# Design review: a minibinder against a Bacteroidota DUF559 protein

The binder covers a mostly helical surface of a DUF559 domain-containing protein from Bacteroidota, where leucine, isoleucine and valine side chains lie among lysines and other polar groups.

Target: MNIKRKIIPYNPNMKLLARKLRNNSTLSEILLWQELKGKQMMGYDFHRQKPLDNYIVDFFCNELMLVIEIDGDSHQHDEIYDNDIIRQSKLESLGVRFLRFDDLDVKKNIVNVLRTIENWIDEFEEEHTPNPSQEGNPSPSTTSIT

Starting design, a 72-residue minibinder: QFFLKNRTREQLKDILDAAKVEYEEIKKGGSKSEKTLKVIKSLLKSMEEALNKGDSVEKAQKLLRIVIKLIV

Backbone model:
């Protein structure tokens, strides 16, 4: 069953800035993008340098309403300056949820970064299961019977 | 391991371009020794030559692994 998608409007003036940011991606942004693009992350369609409201986020999947950001570099490019707390609170008020990773974690520990994203998606899918008997964090423990 | 993943020539060129920019930032910031900076620069040059000359993508991939370890 398809979930109705909410489209977050954005300031059209951000479109040109988003294109410039995509053309000047950092090393960590490129490394992570190469794992997210083409629906490689569990079949979900991520976009990079996506305008949302008056901001540009590093990566966004609309079906998940998930923003993924790499801290340490991406917010200091040619973006409009903002308070990260205010920015995140505003986008969360629109239904977005955040995952944040340090720049070094992406470069040194990308397998763990990808696993964290996969685990988040697993939890999201459990929350939206039509049969909620497994809702929440299902224990992998099994009471086995021979 | 992640860095054993086979990448296309285009993917490796994208990473190379970003790594060159990060090398210049590291050089400007002074966080690495001159010896380490010379090694990184040499590896970036070797990786670029391998990709431009149509040499094995595998060679460029191996150089990438070393470059990333040294940049971090």
């Amino acid at each position: 069953m398809n979930i109705k998608r909410k489209i977050i409007p954005y300031n059209p003036n951000m479109k040109l800035l988003a294109r410039k940011l995509r053309n000047n991606s950092t090393l960590s942004e490129i490394l992570l993008w190469q794992e997210l693009k083409g629906k490689q992350m569990m079949g979900y369609d991520f976009h990079r340098q996506k305008p949302l409201d008056n901001y540009i986020v590093d990566f966004f999947c609309n079906e998940l309403m998930l923003v993924i950001e790499i801290d340490g570099d991406s917010h200091q490019h040619d973006e409009i300056y903002d308070n990260d707390i205010i920015r995140q609170s505003k986008l969360e008020s629109l239904g977005v949820r955040f995952l944040r990773f340090d720049d070094l974690d992406v470069k040194k520990n990308i397998v763990n970064v990808l696993r964290t994203i996969e685990n988040w998606i697993d939890e999201f899918e459990e929350e939206h299961t039509p049969n909620p008997s497994q809702e929440g964090n299902p224990s992998p423990s099994t009471t086995s019977i021979t | 391991q992640f860095f054993l993943k086979n990448r296309t020539r285009e993917q490796l060129k994208d990473i190379l371009d970003a790594a060159k920019v990060e090398y210049e930032e590291i050089k400007k910031g002074g966080s690495k020794s001159e010896k380490t900076l010379k090694v990184i620069k040499s590896l970036l040059k070797s990786m670029e030559e391998a990709l431009n000359k149509g040499d094995s993508v595998e060679k460029a991939q191996k150089l990438l692994r070393i470059v990333i370890k040294l940049i971090v």

Every structure and effect on binding here comes from prediction, with nothing measured. Each round mutates the incumbent, the best design so far, and pairs two mutations, so neither can be judged alone. Residues are the binder's unless marked as the target's.

## Round 1

Of the incumbent and the F3→Y, E22→Q variant, the incumbent is by far the better predicted binder. F3, in the N-terminal loop, only grazes target K107. E22, in helix 1, packs on target L27 and forms a salt bridge with target K107. The variant has no reliable pose, perhaps because neutral glutamine cannot keep that bridge.

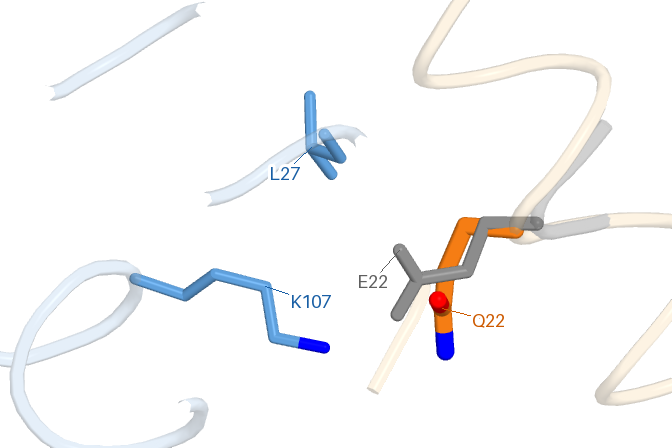
E22→Q overlaid on the earlier pose near target L27 and K107, with the old side chain gray, the new one orange and target residues blue. Dashes in these pictures mark polar contacts in a single prediction; the text goes by what most predictions agree on, which may be fewer bonds.

## Round 2

With F2→L and Q11→K, predicted affinity falls. Loop residue F2 rests on target E35, I110 and V111, while the smaller leucine finds no steady contact. In helix 1, lysine still packs on target Q34 but loses Q11's backbone hydrogen bond to it. K5 and R7 also lose their links to target E35 and Q34, respectively.

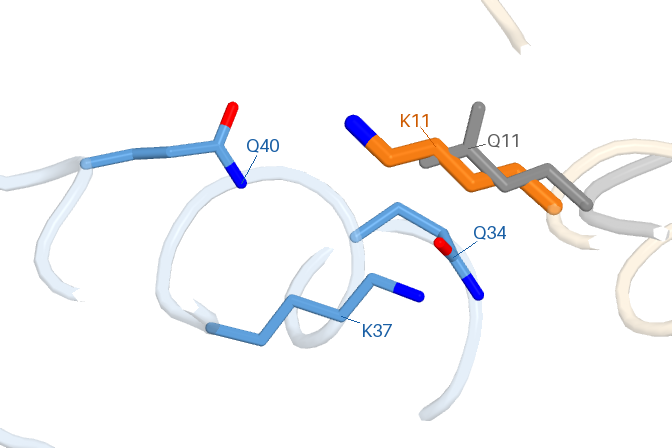
Q11→K beside target Q34, K37 and Q40.

## Round 3

The Q11→E, D17→G variant is predicted to bind worse than the incumbent. Its placement is uncertain, so the fate of Q11's contact with target Q34 is unknown. D17 has no steady target contact, but a flexible glycine there may destabilize helix 1.

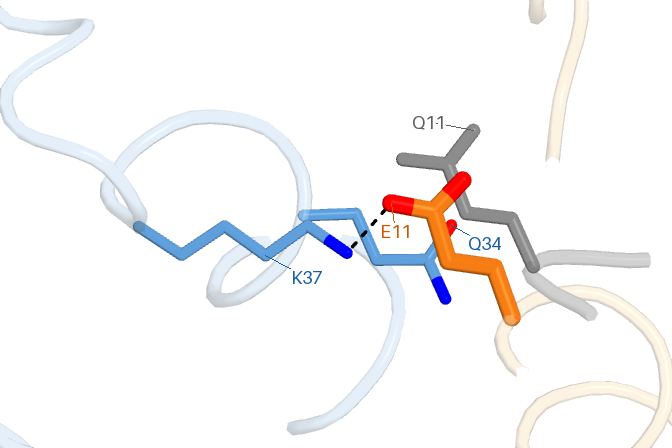
Q11→E beside target Q34 and K37.

## Round 4

Between the I15→S, A19→E variant and the incumbent, the prediction strongly favors the incumbent. In helix 1, I15 packs on target L31 and Q34, and A19 brushes target L27. No dependable pose emerges. Serine removes hydrophobic bulk and glutamate brings charge toward a leucine, and either could spoil the fit.

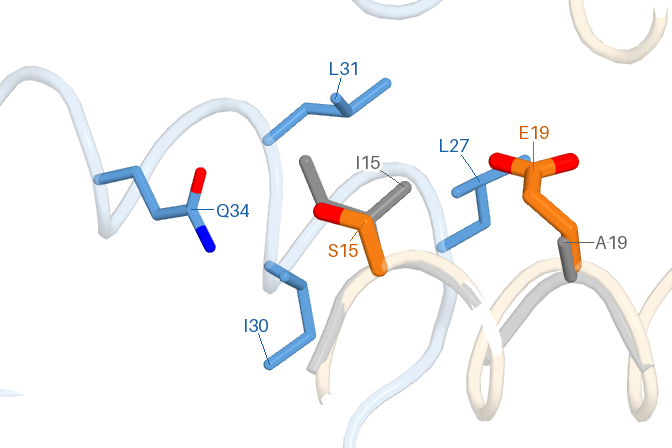
I15→S and A19→E overlaid on the earlier pose, with target L27, I30, L31 and Q34.

## Round 5

For Q11→E with E22→D, predicted affinity rises sharply, and the variant becomes the incumbent. E11 keeps the contacts with target Q34 and adds packing and a salt bridge with target K37. The shorter D22 retains the packing on target L27 and the bridge to target K107, and gains a hydrogen bond to that leucine's backbone. A18 also settles against target T26 and I30. Since Q11→E also appears in round 3, its effect may depend on the accompanying mutation.

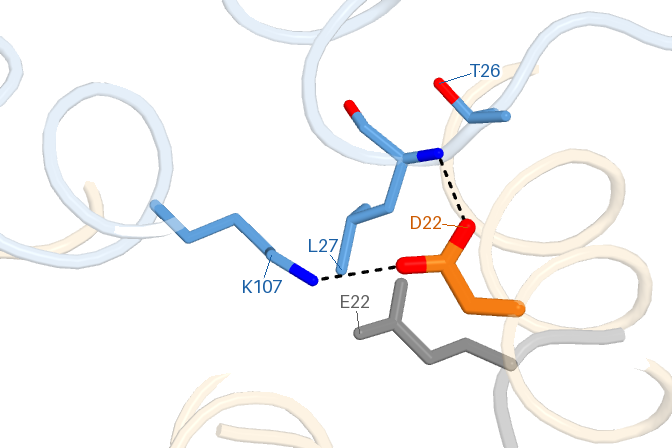
E22→D beside target T26, L27 and K107.

## Round 6

According to the prediction, the K5→Y, A18→H variant binds much worse than the incumbent. Loop residue K5 hydrogen-bonds to target Q40 and the backbone of target Q34, while A18 nestles against target T26, L27 and I30. The variant cannot be placed reliably. Tyrosine removes a charged donor, and histidine may not fit alanine's niche in helix 1.

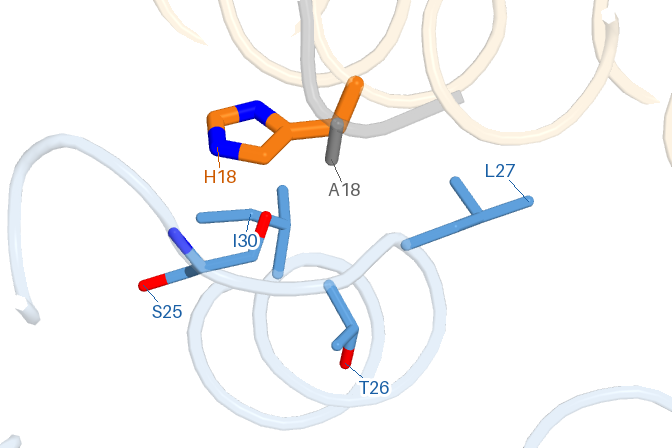
A18→H among target S25, T26, L27 and I30.

## Round 7

Of the incumbent and the R7→Y, E48→Q variant, the variant is the better predicted binder and carries forward. In the loop, R7's hydrogen bond to target Q34 and salt bridge with target E35 give way to tyrosine packing on that glutamine. K5 gains packing on target E35, though E11 loses its backbone hydrogen bond. Position 48, in helix 2, has no steady target contact either way. These trades do not clearly explain the gain.

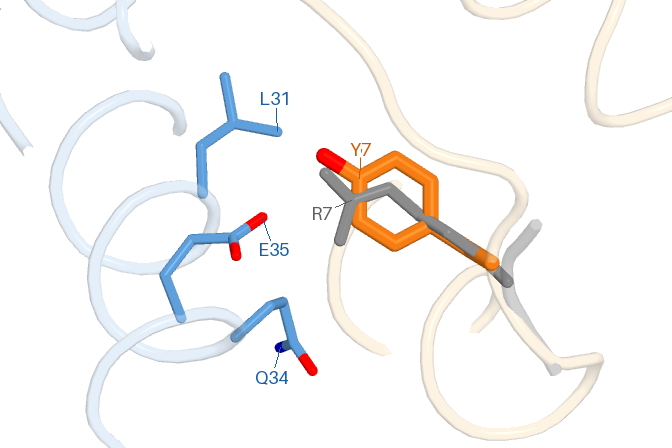
R7→Y beside target L31, Q34 and E35.

## Round 8

With E11→V and I71→V, computed affinity drops steeply. No trustworthy pose remains. Valine lacks the reach and polarity with which E11 engages target Q34 and K37, a plausible cost. I71, in helix 3, only skims target L27 and K107.

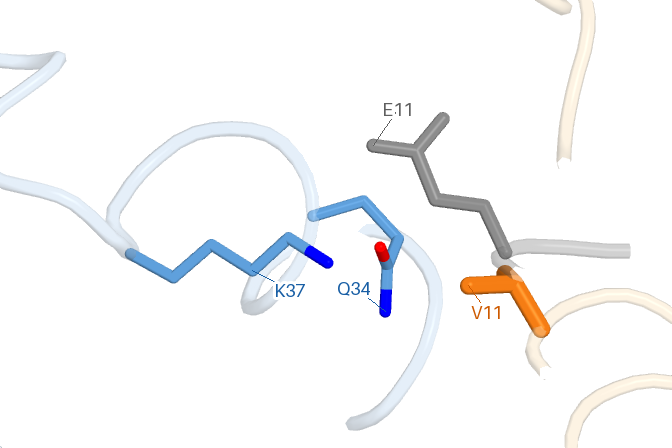
E11→V beside target Q34 and K37.

## Round 9

The K5→F, V72→F variant is predicted to bind far worse than the incumbent. Its pose is unresolved. Phenylalanine can supply neither K5's salt bridge with target E35 nor its side-chain hydrogen bonding. At the C-terminus, a ring may overfill the spot where V72 meets target L104, K107 and K108.

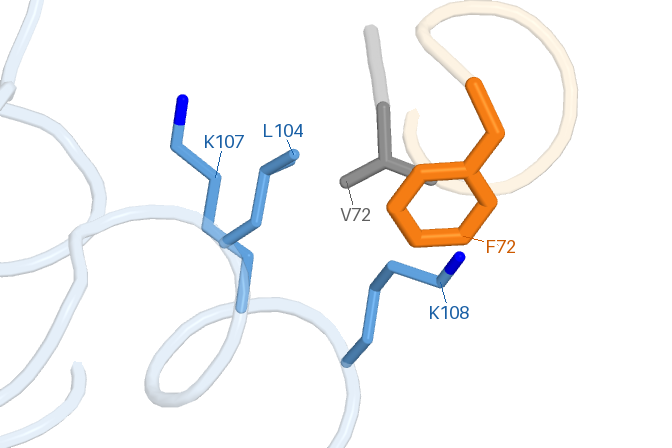
V72→F beside target L104, K107 and K108.

## Round 10

Between the L4→P, E25→R variant and the incumbent, the prediction favors the variant, which takes over. L4 hardly reaches target L31, whereas P4 packs on target E35, V111 and L114, and its ring may also stiffen the loop. In helix 1, E25 has no steady contact and R25 merely brushes target N24 and T26. A19 gains packing on target L27 and I68 on target K107, while A18 and V21 leave target T26.

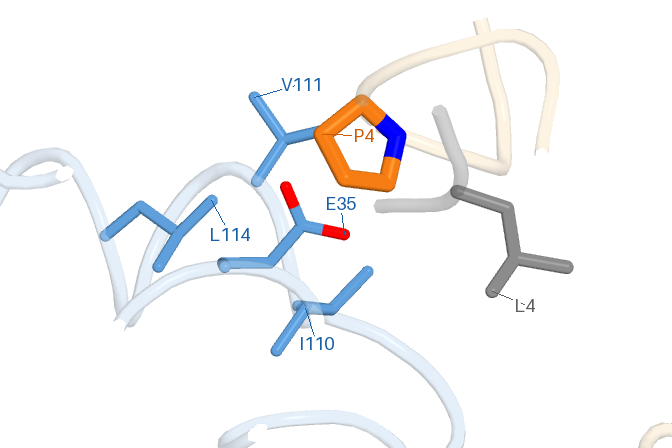
L4→P with target E35, I110, V111 and L114, the old binder overlaid on the new pose.

## Round 11

For K5→Y with E11→K, predicted affinity falls a long way. Tyrosine packs on target I110, abandoning K5's links to target Q34, E35 and Q40. K11 keeps packing on target Q34 but loses the bridge to target K37. P4 also leaves target E35 and L114, suggesting that the loop is dislodged.

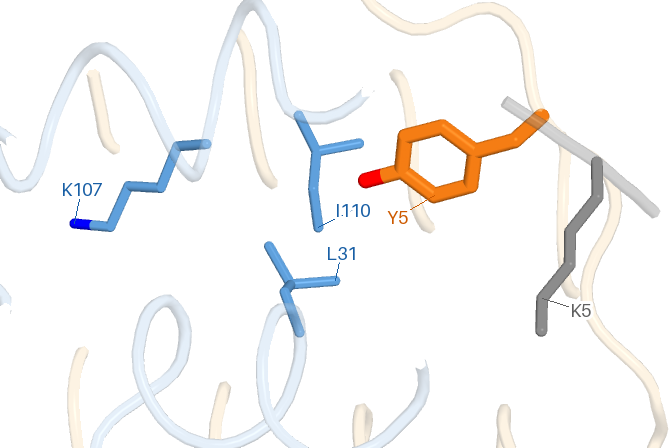
K5→Y with target L31, K107 and I110, the old binder overlaid on the new pose.

## Round 12

As modelled, the F3→Y, I71→L variant binds much worse than the incumbent. F3's light touch on target V111 disappears, and L71 grazes target L27 but no longer K107. Such marginal contacts explain little. The cost may be indirect, since F2 leaves target K108, P4 leaves target V111 and K5 loses its salt bridge.

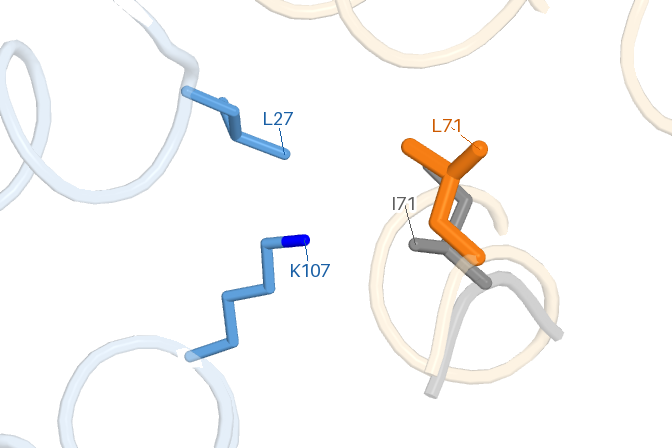
I71→L beside target L27 and K107.

## Round 13

Of the incumbent and the D22→S, V72→T variant, the incumbent is the far stronger predicted binder. The pose shifts. S22 gives up target L27 and K107 and only brushes target N13 and L17. T72 moves from target L104, K107 and K108 to target Y55 and I56. Losing both an acid and a nonpolar contact around target K107 may unseat the binder.

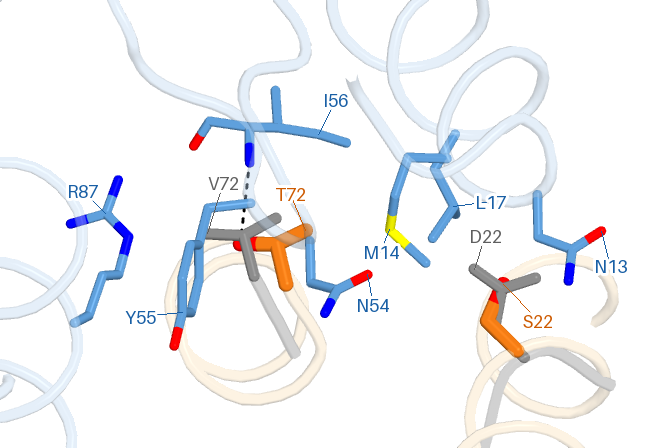
D22→S and V72→T with target N13, L17, Y55 and I56, the old binder overlaid on the new pose.

## Round 14

With V21→K and D22→Y, predicted affinity declines sharply. The binder has no convincing placement. V21, in helix 1, only skims target S25, so the likelier cause is exchanging D22, a compact partner for target L27 and K107, for a bulky neutral ring.

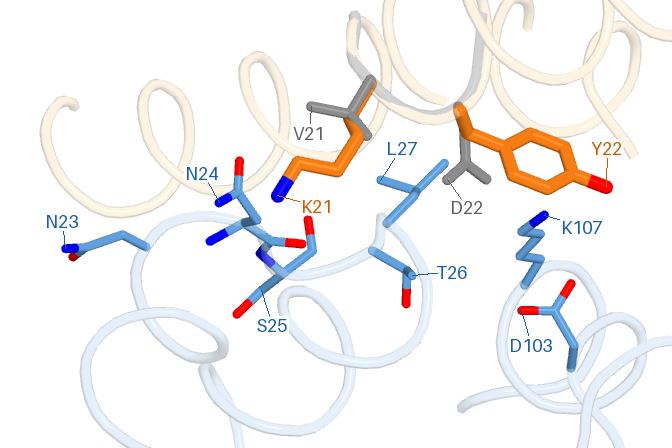
V21→K and D22→Y overlaid on the earlier pose, with target S25, L27 and K107.

## Round 15

The K5→R, E11→R variant is predicted to bind about as well as the incumbent, which stays. R5 keeps the salt bridge with target E35 but sheds K5's other contacts. R11 packs on target Q34 and hydrogen-bonds to its backbone and to target Q40, perhaps offsetting the like charge of nearby target K37. An acid at position 11 therefore seems dispensable in this pairing.

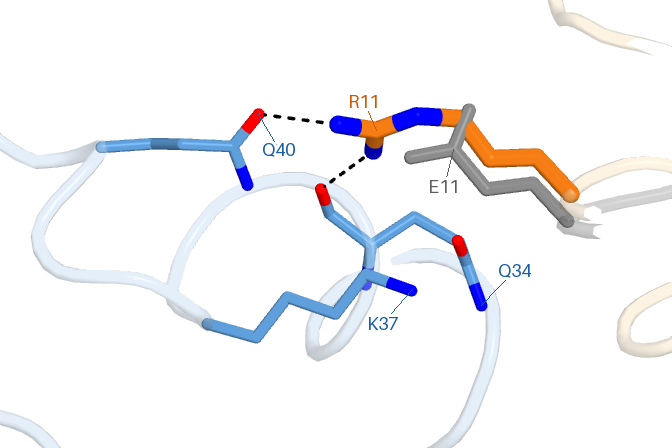
E11→R beside target Q34, K37 and Q40.

## Round 16

Between the V21→L, D22→W variant and the incumbent, the prediction heavily favors the incumbent. L21, like valine, only grazes target S25. Tryptophan loses D22's hydrogen bond and salt bridge and scarcely meets target L27 or K107. A19 and V72 lose packing on target L27 and L104, respectively, as though the large ring props the interface open.

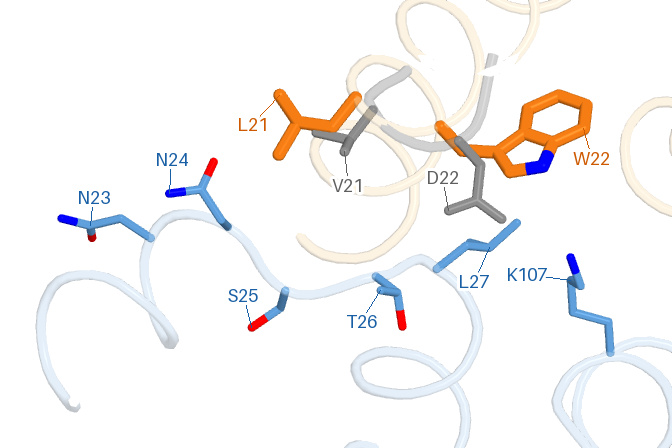
V21→L and D22→W near target S25, L27 and K107.

## Round 17

For Y7→W with I71→V, computed affinity falls steeply. Y7 by now only brushes target L31, Q34 and E35, whereas W7 packs on the first two. V71 remains marginal at target L27 and K107. F3 gains packing too, but P4 leaves target L114 and K5 loses its salt bridge, so the added packing may come at the expense of the loop's seating.

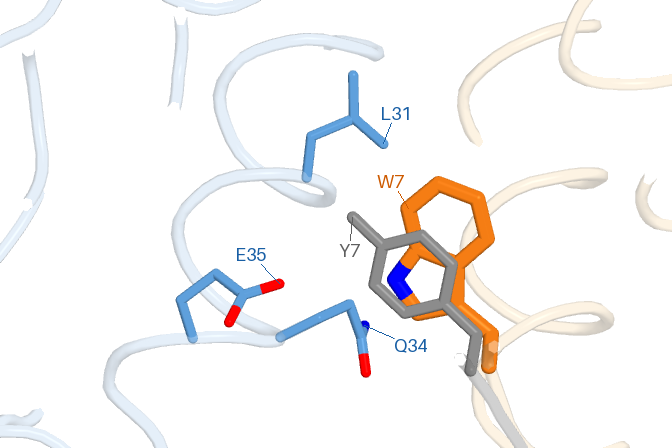
Y7→W beside target L31, Q34 and E35.

## Round 18

According to the prediction, the P4→M, D14→S variant binds far worse than the incumbent. Flexible methionine holds none of P4's contacts with target E35, V111 and L114, and K5's salt bridge goes as well. Position 14, in helix 1, only skims target I30 and Q34 in both designs, which points tentatively to the loss of proline.

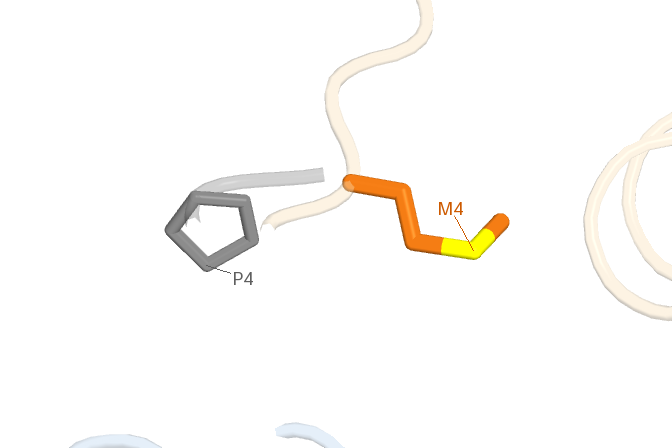
P4→M, the old binder overlaid on the new pose, with no target residue near enough to draw.

## What this target wants

The best design comes from round 10 and carries L4→P, R7→Y, Q11→E, E22→D, E25→R and E48→Q. It is predicted to bind far better than the starting design, with a confidently modelled interface.

Final design: QFFPKNYTREELKDILDAAKVDYERIKKGGSKSEKTLKVIKSLLKSMQEALNKGDSVEKAQKLLRIVIKLIV

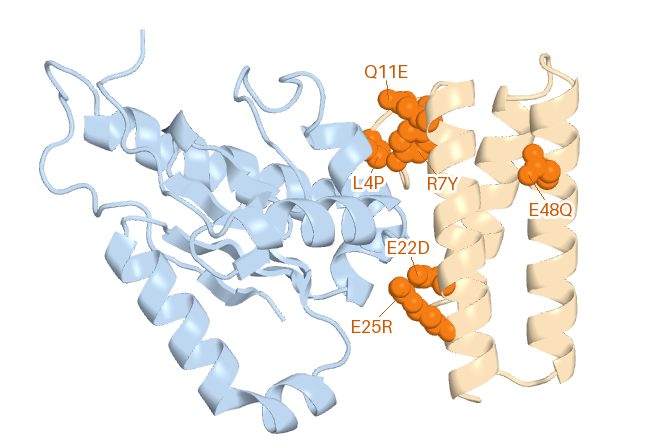
The final complex, with the target pale blue, the binder pale orange and side chains that differ from the start as orange spheres.

With the caveat that every mutation is tested in a pair, the predictions favor a short acid at position 22, meeting target K107 and the backbone of target L27. They favor nonpolar I15 against target L31, small alanines at 18 and 19 against target L27, and a compact V72 against target L104, K107 and K108, supported by F2 and I68.

In the N-terminal loop, they favor proline at 4 against target V111 and L114, and a basic side chain at 5 for target E35. Position 11 appears to suit a long polar residue beside target Q34, either glutamate bridging to target K37 or, alongside R5, arginine reaching target Q40.

The predictions argue against neutral replacements at 22, rings at 5, 18 or 72, and polar substitutions at 15 and 19. Even conservative changes at the lightly contacting positions 3 and 71 deserve caution, as every variant carrying one is predicted to bind far worse.